# Recognition of a YqcC-like protein by a designed nanobody

The target was a YqcC-like domain-containing protein from Thiopseudomonas alkaliphila, and the binder a 123-residue nanobody. All structures and binding effects were computed with a model, not measured.

Target sequence: MSAEIRAQLASAFEELVIEMQALDWWTLPRPSLAALASEQPFAADTMAFNQWLRWVFVERLQALLDSPESALPTRCSIEPMAEYMHQHELEKVAALLAKLRLIDQLLTQE

Starting nanobody: EVQLVESGGGLVQPGGSLRLSCAASGFTSSSPVMSWVRQAPGKGLEWVATISNFFDDTDYVDSVKGRFTISRDNAKKSLYLQMNSLRAEDTAVYYCAAIEFRRGRRPTAREYRGQGTLVTVSS

Folding the sequences together gives this model.
Amino acid sequence: MSAEIRAQLASAFEELVIEMQALDWWTLPRPSLAALASEQPFAADTMAFNQWLRWVFVERLQALLDSPESALPTRCSIEPMAEYMHQHELEKVAALLAKLRLIDQLLTQE
Amino acid sequence: EVQLVESGGGLVQPGGSLRLSCAASGFTSSSPVMSWVRQAPGKGLEWVATISNFFDDTDYVDSVKGRFTISRDNAKKSLYLQMNSLRAEDTAVYYCAAIEFRRGRRPTAREYRGQGTLVTVSS
Repeated sequence: MSAEIRAQLASAFEELVIEMQALDWWTLPRPSLAALASEQPFAADTMAFNQWLRWVFVERLQALLDSPESALPTRCSIEPMAEYMHQHELEKVAALLAKLRLIDQLLTQE
Repeated sequence: EVQLVESGGGLVQPGGSLRLSCAASGFTSSSPVMSWVRQAPGKGLEWVATISNFFDDTDYVDSVKGRFTISRDNAKKSLYLQMNSLRAEDTAVYYCAAIEFRRGRRPTAREYRGQGTLVTVSS
């Protein structure tokens, strides 16, 4: 995997964290082990999307960045669900959505 | 239009194996989240496995863990379910299912399901 893609991903990740902090999403409570075992896409039946983003997506992405020898995934499509789940506040989350779209693009390979 | 077409079902003895395939077409701008669900005779739908668009994560109902493997081939737009160590209780019609999140002024979530393929496990 390109070292350039990993560097761009790390930069996009840090910008995502900044946007989550601005939205007060960084301090959301950790979900229970039962909630984390959800059968639904993005755990939609057991936690809010922003809670999933904080404790599942961000933690997995940080772990990938902390392991430079690990293969990056070839598919990520989180932004469309984020837009759907937060369509009532699109202006408020616009900057966050832009960072998710960038991460989706960096992690999606043909 | 979106189409999901399952294949690979059949009659198999307990302990045997089958590989199900799902050919997906018609998805436009986003990659769908894809799943296998099944319906045993006289029963409701049961979720079996999901492969997410997120780090290629997979998840399974407890009763099939260690025996079934979900996978996808993005170039072929195909979803697979490898079923090993089959049991009588695995007898069902297996459906390929997808959720597509579409961006836009009115974002939507669209759900799709194929016609199904019958798996019969009989001793």

Residues are numbered sequentially along each chain, not by an antibody scheme. In the starting design, binder loop CDR2 set Phe54 and Phe55 against a largely hydrophobic surface that included target Trp52, Phe57 and Pro73. CDR3 lay along the target helix bearing Pro80, Met81 and Tyr84, while CDR1 met target Arg75. Each mutant was made from, and compared with, the best design so far, called the parent sequence.

## Phe101 to Leu, Gly104 to Asn

Binder Phe101 rested on target Pro80, Met81 and Tyr84, and the Gly104 backbone hydrogen-bonded to target Glu83. Introduced into the parent sequence, Leu101 and Asn104 produced a large predicted loss in binding. The mutant could not be placed reliably, so contacts offered no explanation.

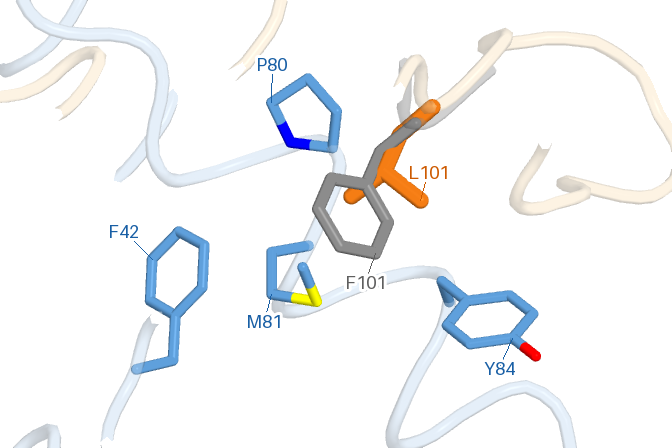
Phe101 to Leu near target Pro80, Met81 and Tyr84, with the old side chain gray, the new one orange and target residues blue. Only one of the repeated predictions is pictured each time, with dashes for its possible hydrogen bonds; the discussion ignores those that don't recur across predictions.

## Ser52 to Gly, Asn53 to Asp, Asp57 to Trp, Thr108 to Arg

Binder Asn53 paired backbones with target Ser77, and Asp57 formed a salt bridge with target Arg60. Ser52 and Thr108 grazed target Arg75 and Tyr84, respectively. In this binder, the four substitutions sharply reduced modelled binding. No dependable pose emerged, and removal of the salt bridge was only one possible cause.

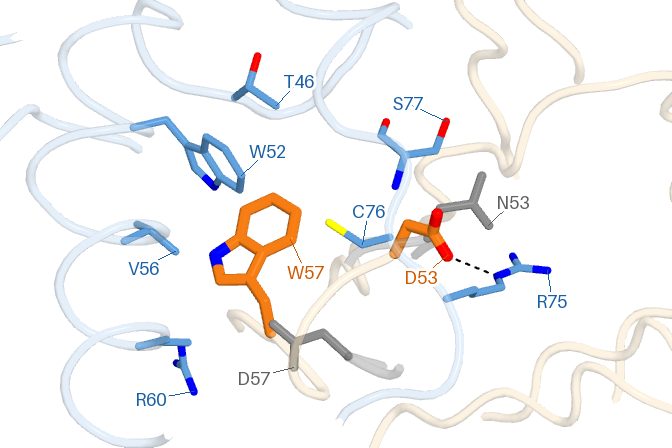
Asn53 to Asp and Asp57 to Trp, with target Arg60, Arg75 and Ser77.

## Pro32 to Tyr

Binder Pro32 only brushed target Arg75. In the calculations, tyrosine appeared to be neutral, and it was not kept. Tyr32 lay against Arg75 and hydrogen-bonded to it, but binder Ser31 lost its packing there, suggesting an exchange of comparable contacts.

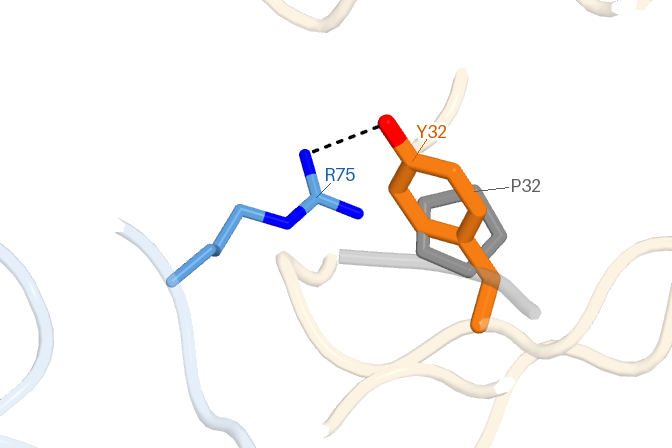
Pro32 to Tyr beside target Arg75.

## Ser31 to Arg, Asp59 to Tyr

Binder Ser31 hydrogen-bonded to target Arg75, while Asp59 scarcely reached target Ser38 and Glu39. The pair of substitutions was predicted to be highly beneficial for binding, and this mutant became the parent sequence.

Tyr59 spread across target Glu39, Gln40 and Pro41, and Arg31 lay against target Arg75 despite their like charges. Replacing a carboxylate near Glu39 with a broad ring plausibly helped, although the two substitutions were not separated.

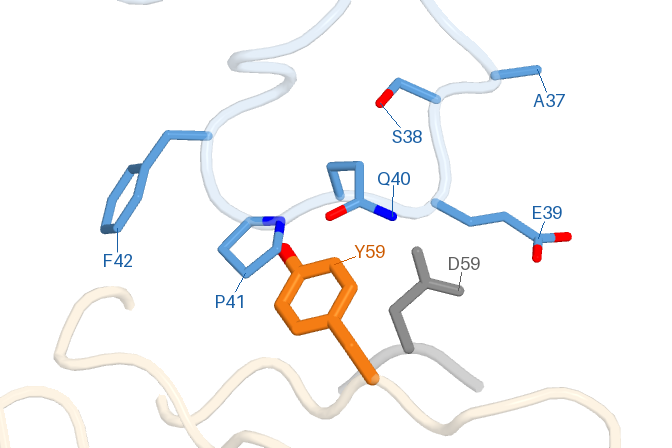
Asp59 to Tyr beside target Glu39, Gln40 and Pro41.

## Phe55 to Tyr, Phe101 to Arg

Binder Phe55 contacted target Pro73, Cys76 and Leu107, and Phe101 covered target Pro80, Met81 and Tyr84. Together, Tyr55 and Arg101 produced a large loss in computed binding. The complex had no trustworthy arrangement, but added polarity may have suited either nonpolar patch poorly.

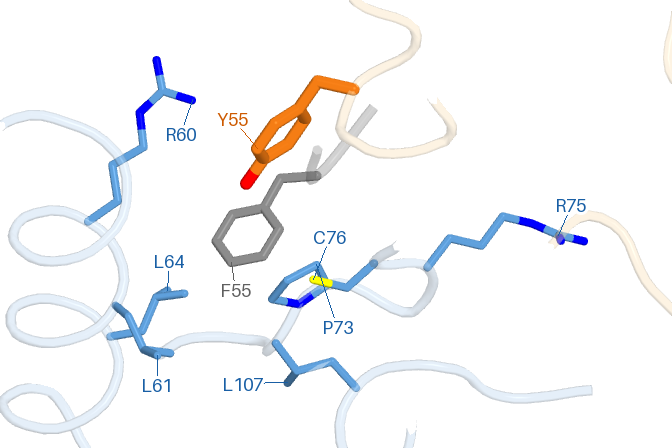
Phe55 to Tyr among target Leu64, Pro73, Cys76 and Leu107.

## Phe101 to Leu, Ala109 to Ser

Binder Phe101 and Ala109 both leaned on target Tyr84. Leucine and serine in their places greatly reduced predicted binding. Leu101 still reached target Pro80, Met81 and Tyr84, whereas Ser109 hardly met Tyr84. Loss of the flat ring, of the alanine contact or of both may have loosened the fit.

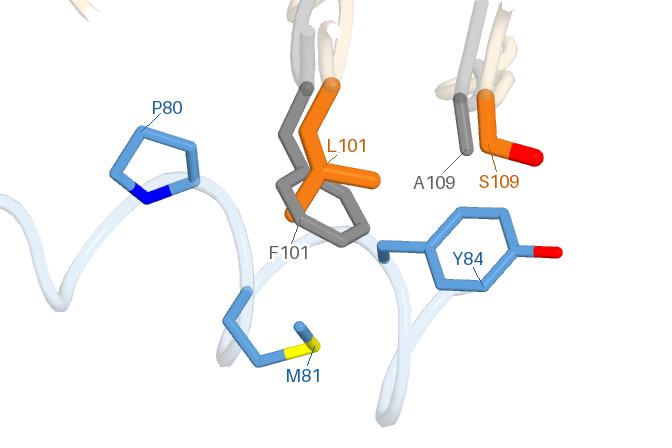
Phe101 to Leu and Ala109 to Ser, with target Pro80, Met81 and Tyr84.

## Ser30 to Asp, Arg31 to Asn, Thr108 to Arg, Ala109 to Pro

Binder Ser30 skimmed target Ser77 and Pro80, and Arg31 lay on target Arg75. Ala109 and, marginally, Thr108 met target Tyr84. In the model, this set appeared to compromise binding. Asn31 hydrogen-bonded to Arg75 and Pro109 stayed on Tyr84, but Asp30 and Arg108 had no lasting partners. Packing lost elsewhere, including that of binder Arg103 on target Glu83, may have contributed.

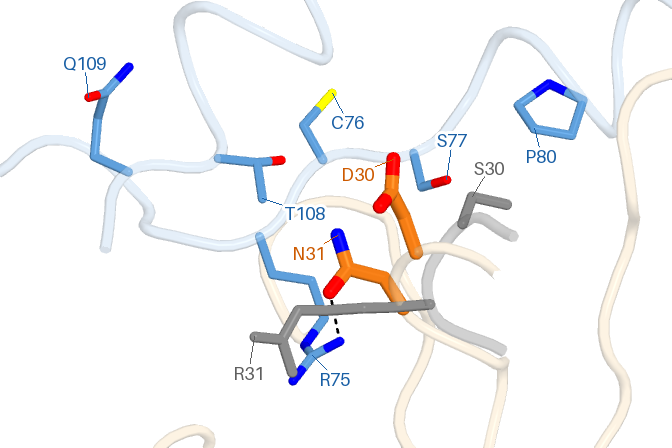
Arg31 to Asn and Ser30 to Asp near target Arg75, Ser77 and Pro80.

## Pro32 to Tyr, Ser52 to Ile, Asn53 to Asp, Arg102 to Leu

Binder Ser52 touched target Phe42, and Asn53 hydrogen-bonded to target Ser77; Pro32 and Arg102 made no persistent contact. Applied to this binder, the substitutions were predicted to be beneficial for binding, and all four were carried forward.

Asp53 kept the backbone pairing with Ser77 and added a salt bridge to target Arg75, while Ile52 offered Phe42 a larger nonpolar surface. Tyr32 only grazed Arg75, and Leu102 stayed free. Binder Arg31 also gained salt bridges to target Glu79 and Glu83. Better charge pairing and packing were both plausible causes, but neither was isolated.

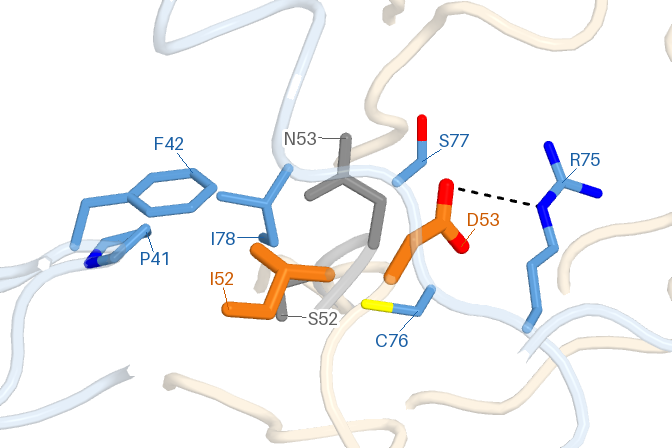
Asn53 to Asp and Ser52 to Ile, with target Phe42, Arg75 and Ser77.

## Arg105 to Met

Binder Arg105 made glancing contact with target Leu90. Introduced into the parent sequence, methionine produced no net change in predicted binding and was not retained. Its contact was equally faint, consistent with a peripheral position.

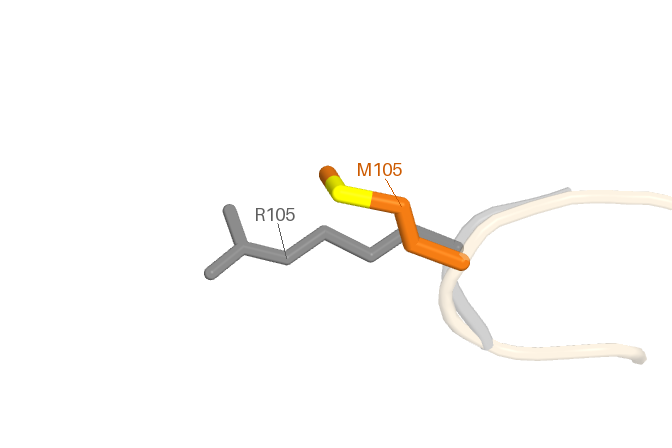
Arg105 to Met, with no target residue near enough to be drawn.

## Tyr32 to Trp, Tyr59 to Leu

Binder Tyr32 brushed target Arg75, and Tyr59 covered target Glu39, Gln40 and Pro41. In this binder, Trp32 with Leu59 severely reduced modelled binding. Leucine may have covered the loop less well, but without a credible pose this remained conjecture.

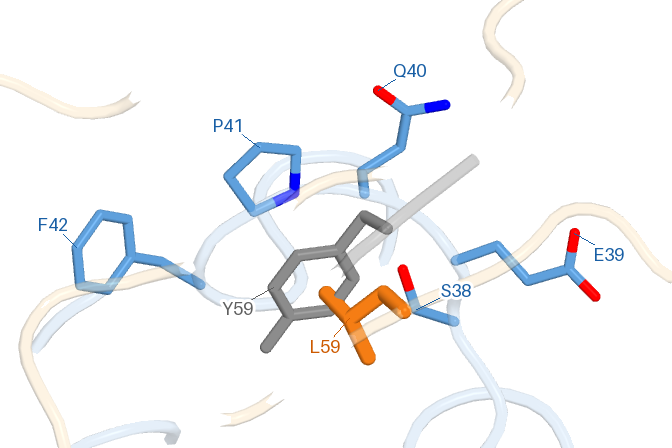
Tyr59 to Leu beside target Glu39, Gln40 and Pro41.

## Phe54 to Arg, Phe101 to Tyr, Arg103 to Thr, Arg106 to Trp

Binder Phe54 nestled among target Trp52, Phe57, Arg60 and Ile78. Phe101 sat on the target helix around Met81, Arg103 bridged to target Glu79 and Glu83, and Arg106 had no regular partner. By computation, the substitutions appeared to compromise binding badly.

The nanobody adopted a different pose. Arg54 left the hydrophobic site, Trp106 reached target Phe57 and its neighbours, and Tyr101 and Thr103 lay toward target Pro41. Charging a nonpolar anchor while removing salt bridges probably undermined the original arrangement.

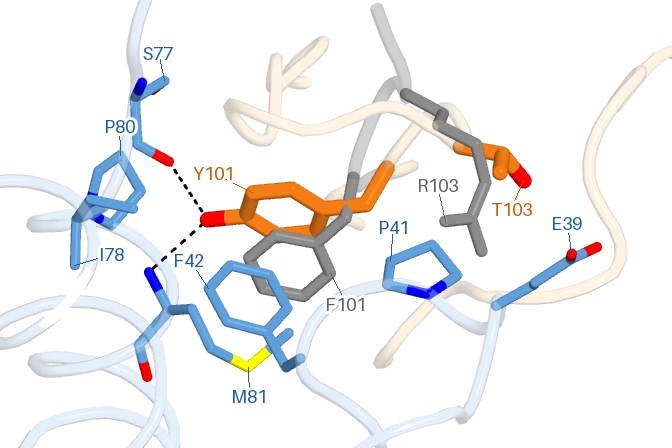
Phe101 to Tyr and Arg103 to Thr near target Pro41, Phe42 and Met81, with the old binder superimposed on the new pose.

## Arg31 to Gly

Binder Arg31 formed salt bridges with target Glu79 and Glu83 and touched Pro80. Glycine was predicted to be beneficial for binding, and the mutant became the parent sequence.

The backbones of binder Ser30 and Gly31 now hydrogen-bonded to target Ser77, and binder Gly104 regained its bond to Glu83. Removing the long side chain may have let CDR1 settle closer, while binder Arg103 already served both glutamates.

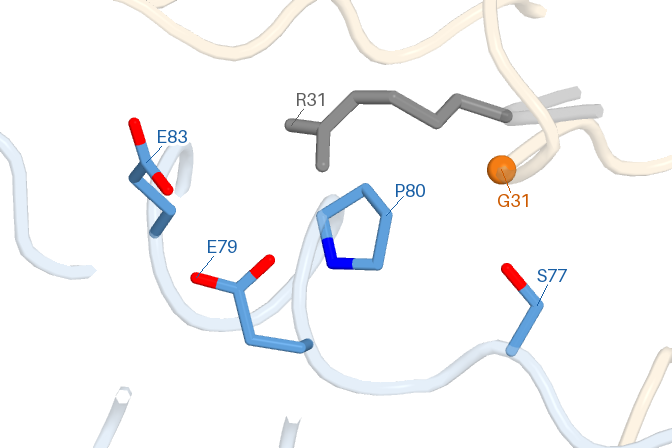
Arg31 to Gly, with target Ser77, Glu79, Pro80 and Glu83.

## Ile52 to Trp

Binder Ile52 rested against target Phe42. Introduced into the parent sequence, tryptophan produced a large predicted loss in binding. The indole reached target Pro41, Phe42 and Trp52, but binder Tyr59 lost its hold on Pro41. The added bulk seemed to crowd out a more useful contact.

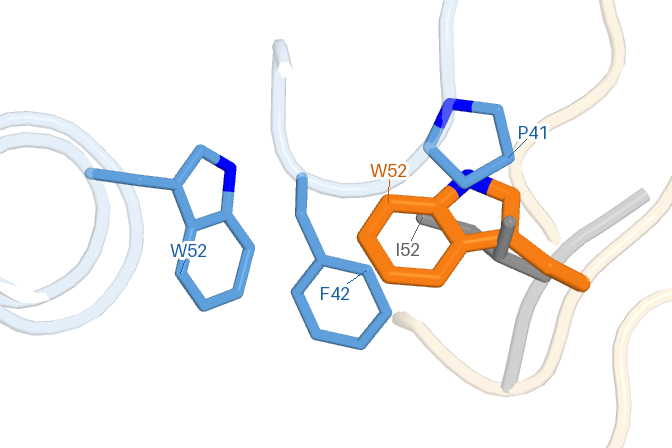
Binder Ile52 to Trp beside target Pro41, Phe42 and Trp52.

## Asp53 to Asn, Phe55 to Trp, Phe101 to Arg, Pro107 to Ala

Binder Asp53 paired with target Arg75, and Phe55 touched target Arg60, Leu64 and Pro73. Phe101 and Pro107 lined the target surface from Pro80 to Leu90. In this binder, the substitutions strongly reduced computed binding.

The pose shifted. Trp55 kept the same partners, but Asn53 lost the salt bridge and Ala107 retained only Leu90. Binder Arg101 left target Met81 and Tyr84 to pair with Glu79, close to the target's own Arg101. Any of these losses, or that repulsion, could have contributed.

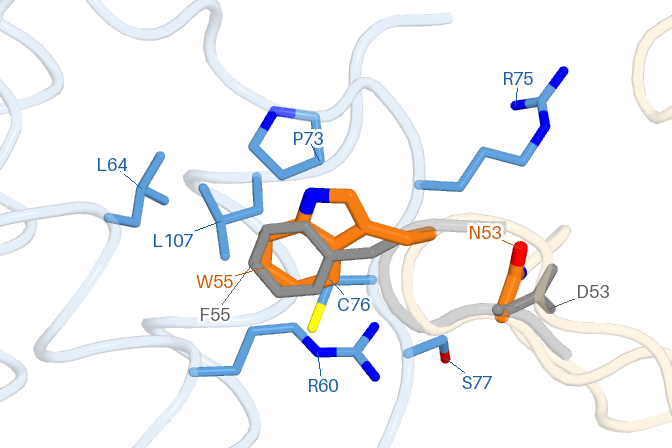
Phe55 to Trp and Asp53 to Asn, with target Arg60, Leu64, Pro73 and Arg75.

## Ser29 to Thr, Phe101 to Met

Binder Ser29 just reached target Pro80, which Phe101 contacted along with Met81 and Tyr84. In the calculations, Thr29 with Met101 appeared to compromise binding. Thr29 had no stable partner, and Met101 kept Pro80 and Met81 but missed Tyr84, as did binder Pro107. This suggested that the phenyl ring helped seat CDR3 on that tyrosine.

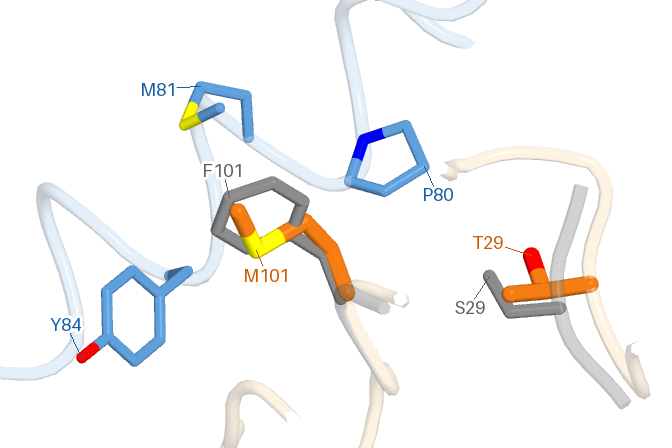
Phe101 to Met and Ser29 to Thr, with target Pro80, Met81 and Tyr84.

## Ser30 to Asp, Ala109 to Pro

The backbone of binder Ser30 hydrogen-bonded to target Arg75 and Ser77, and Ala109 touched target Tyr84. The two substitutions were predicted to be highly detrimental to binding. Those contacts survived, but Asp30 lay near target Glu110, and binder Gly31, Arg103 and Pro107 lost some of their interactions. Charge repulsion or a proline-stiffened CDR3 may have disturbed the fit.

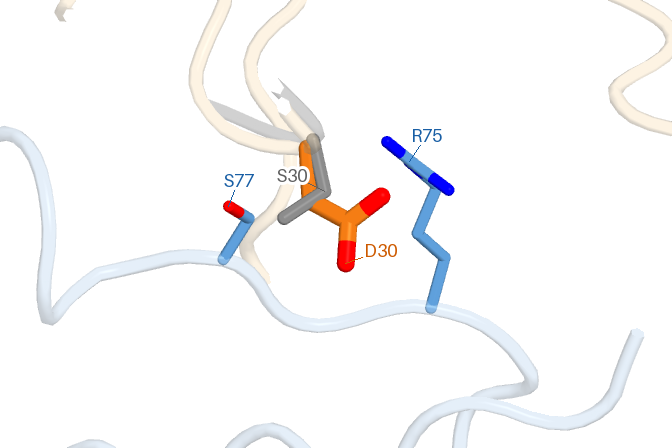
Ser30 to Asp beside target Arg75 and Ser77.

## Arg106 to Gln

Binder Arg106 had no sustained contact with the target. Glutamine produced no net change in modelled binding, and the parent sequence stood. Gln106 was likewise unengaged, so the charge here probably mattered little.

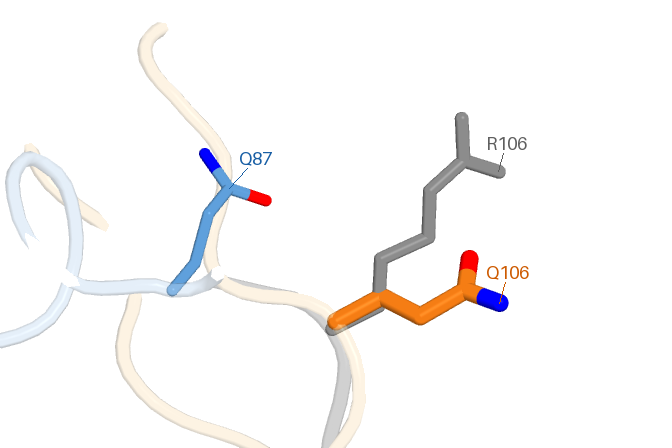
Arg106 to Gln, with target Gln87.

## Thr50 to Leu, Phe54 to Val, Arg103 to Tyr, Gly104 to Glu

Binder Thr50 touched target Pro41, and Phe54 occupied the site around target Trp52 and Phe57. Arg103 paired with target Glu79 and Glu83, the latter also bonded to the Gly104 backbone. These substitutions drastically reduced predicted binding, leaving no well-defined complex. A smaller anchor and a more negative loop facing the glutamates were possible causes.

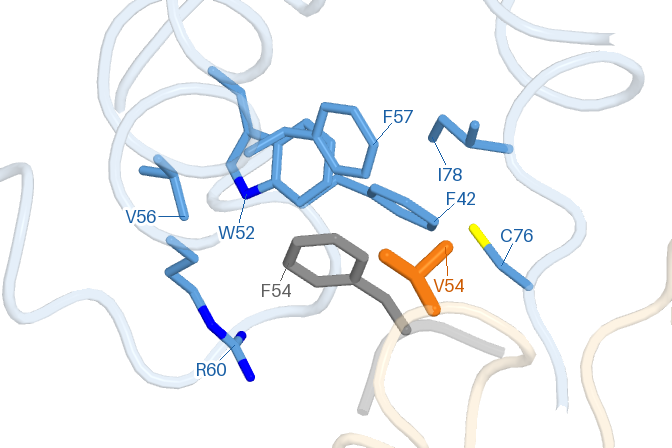
Phe54 to Val among target Trp52, Phe57, Arg60 and Ile78.

## Tyr59 to Ile

Binder Tyr59 spanned target Glu39, Gln40 and Pro41. In the model, isoleucine appeared to compromise binding severely. Ile59 reached only Glu39, and binder Lys65 lost its salt bridge to that residue. Made alone, this substitution supported the inference that the target loop was better matched by a broad ring than by a short, branched chain.

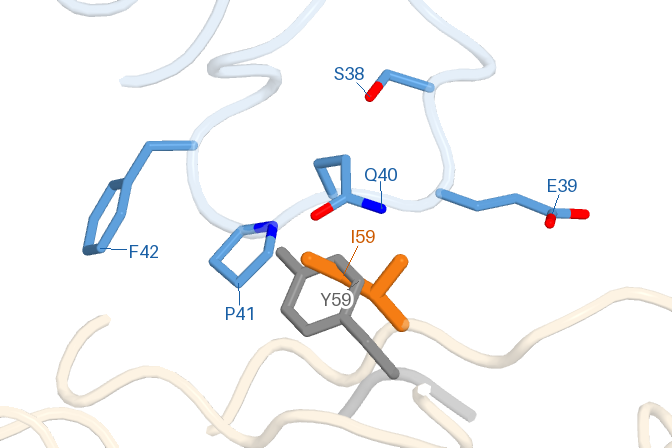
Tyr59 to Ile beside target Glu39, Gln40 and Pro41.

## The resulting design

The best design was the one obtained with Arg31 to Gly, and its predicted binding was far better than that of the start. Overall it carried Ser31 to Gly, Pro32 to Tyr, Ser52 to Ile, Asn53 to Asp, Asp59 to Tyr and Arg102 to Leu, and its interface was modelled with confidence.

Final nanobody: EVQLVESGGGLVQPGGSLRLSCAASGFTSSGYVMSWVRQAPGKGLEWVATIIDFFDDTYYVDSVKGRFTISRDNAKKSLYLQMNSLRAEDTAVYYCAAIEFLRGRRPTAREYRGQGTLVTVSS

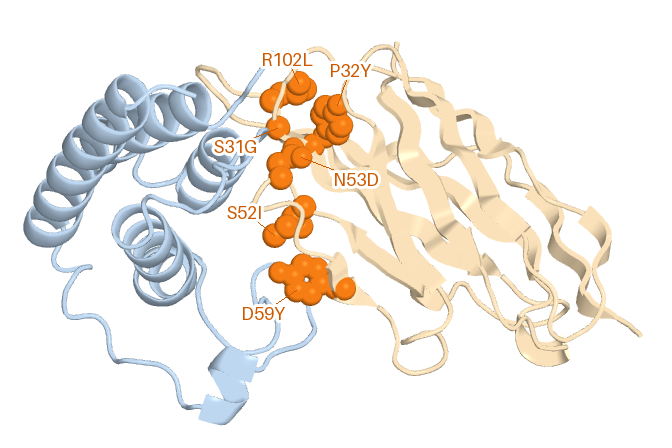
The whole final complex, with the target pale blue, the binder pale orange and side chains that differ from the start as orange spheres.

## What the target asks of a binder

The predictions favored aromatic side chains on three target surfaces: binder Phe54 and Phe55 on the hydrophobic patch around Phe57 and Pro73, Phe101 on the helix at Pro80, Met81 and Tyr84, and Tyr59 across Glu39 to Pro41. Only Tyr59 was tested alone; the case for the phenylalanines rested on contacts and combined substitutions.

Around these rings, the favored design matched charges, with binder Asp53 facing target Arg75, Asp57 facing Arg60, and Arg103 facing Glu79 and Glu83. It placed a medium-sized isoleucine at binder position 52, used glycine at 31 for a backbone bond to target Ser77, and kept binder Gly104, Pro107 and Ala109 compact against the helix.

The predictions argued against tryptophan at binder position 52 and branched aliphatic residues at 59. Less directly, they disfavored replacing the phenylalanines or combining Asp30 with Pro109. The single substitutions at peripheral positions 105 and 106 offered no predicted gain.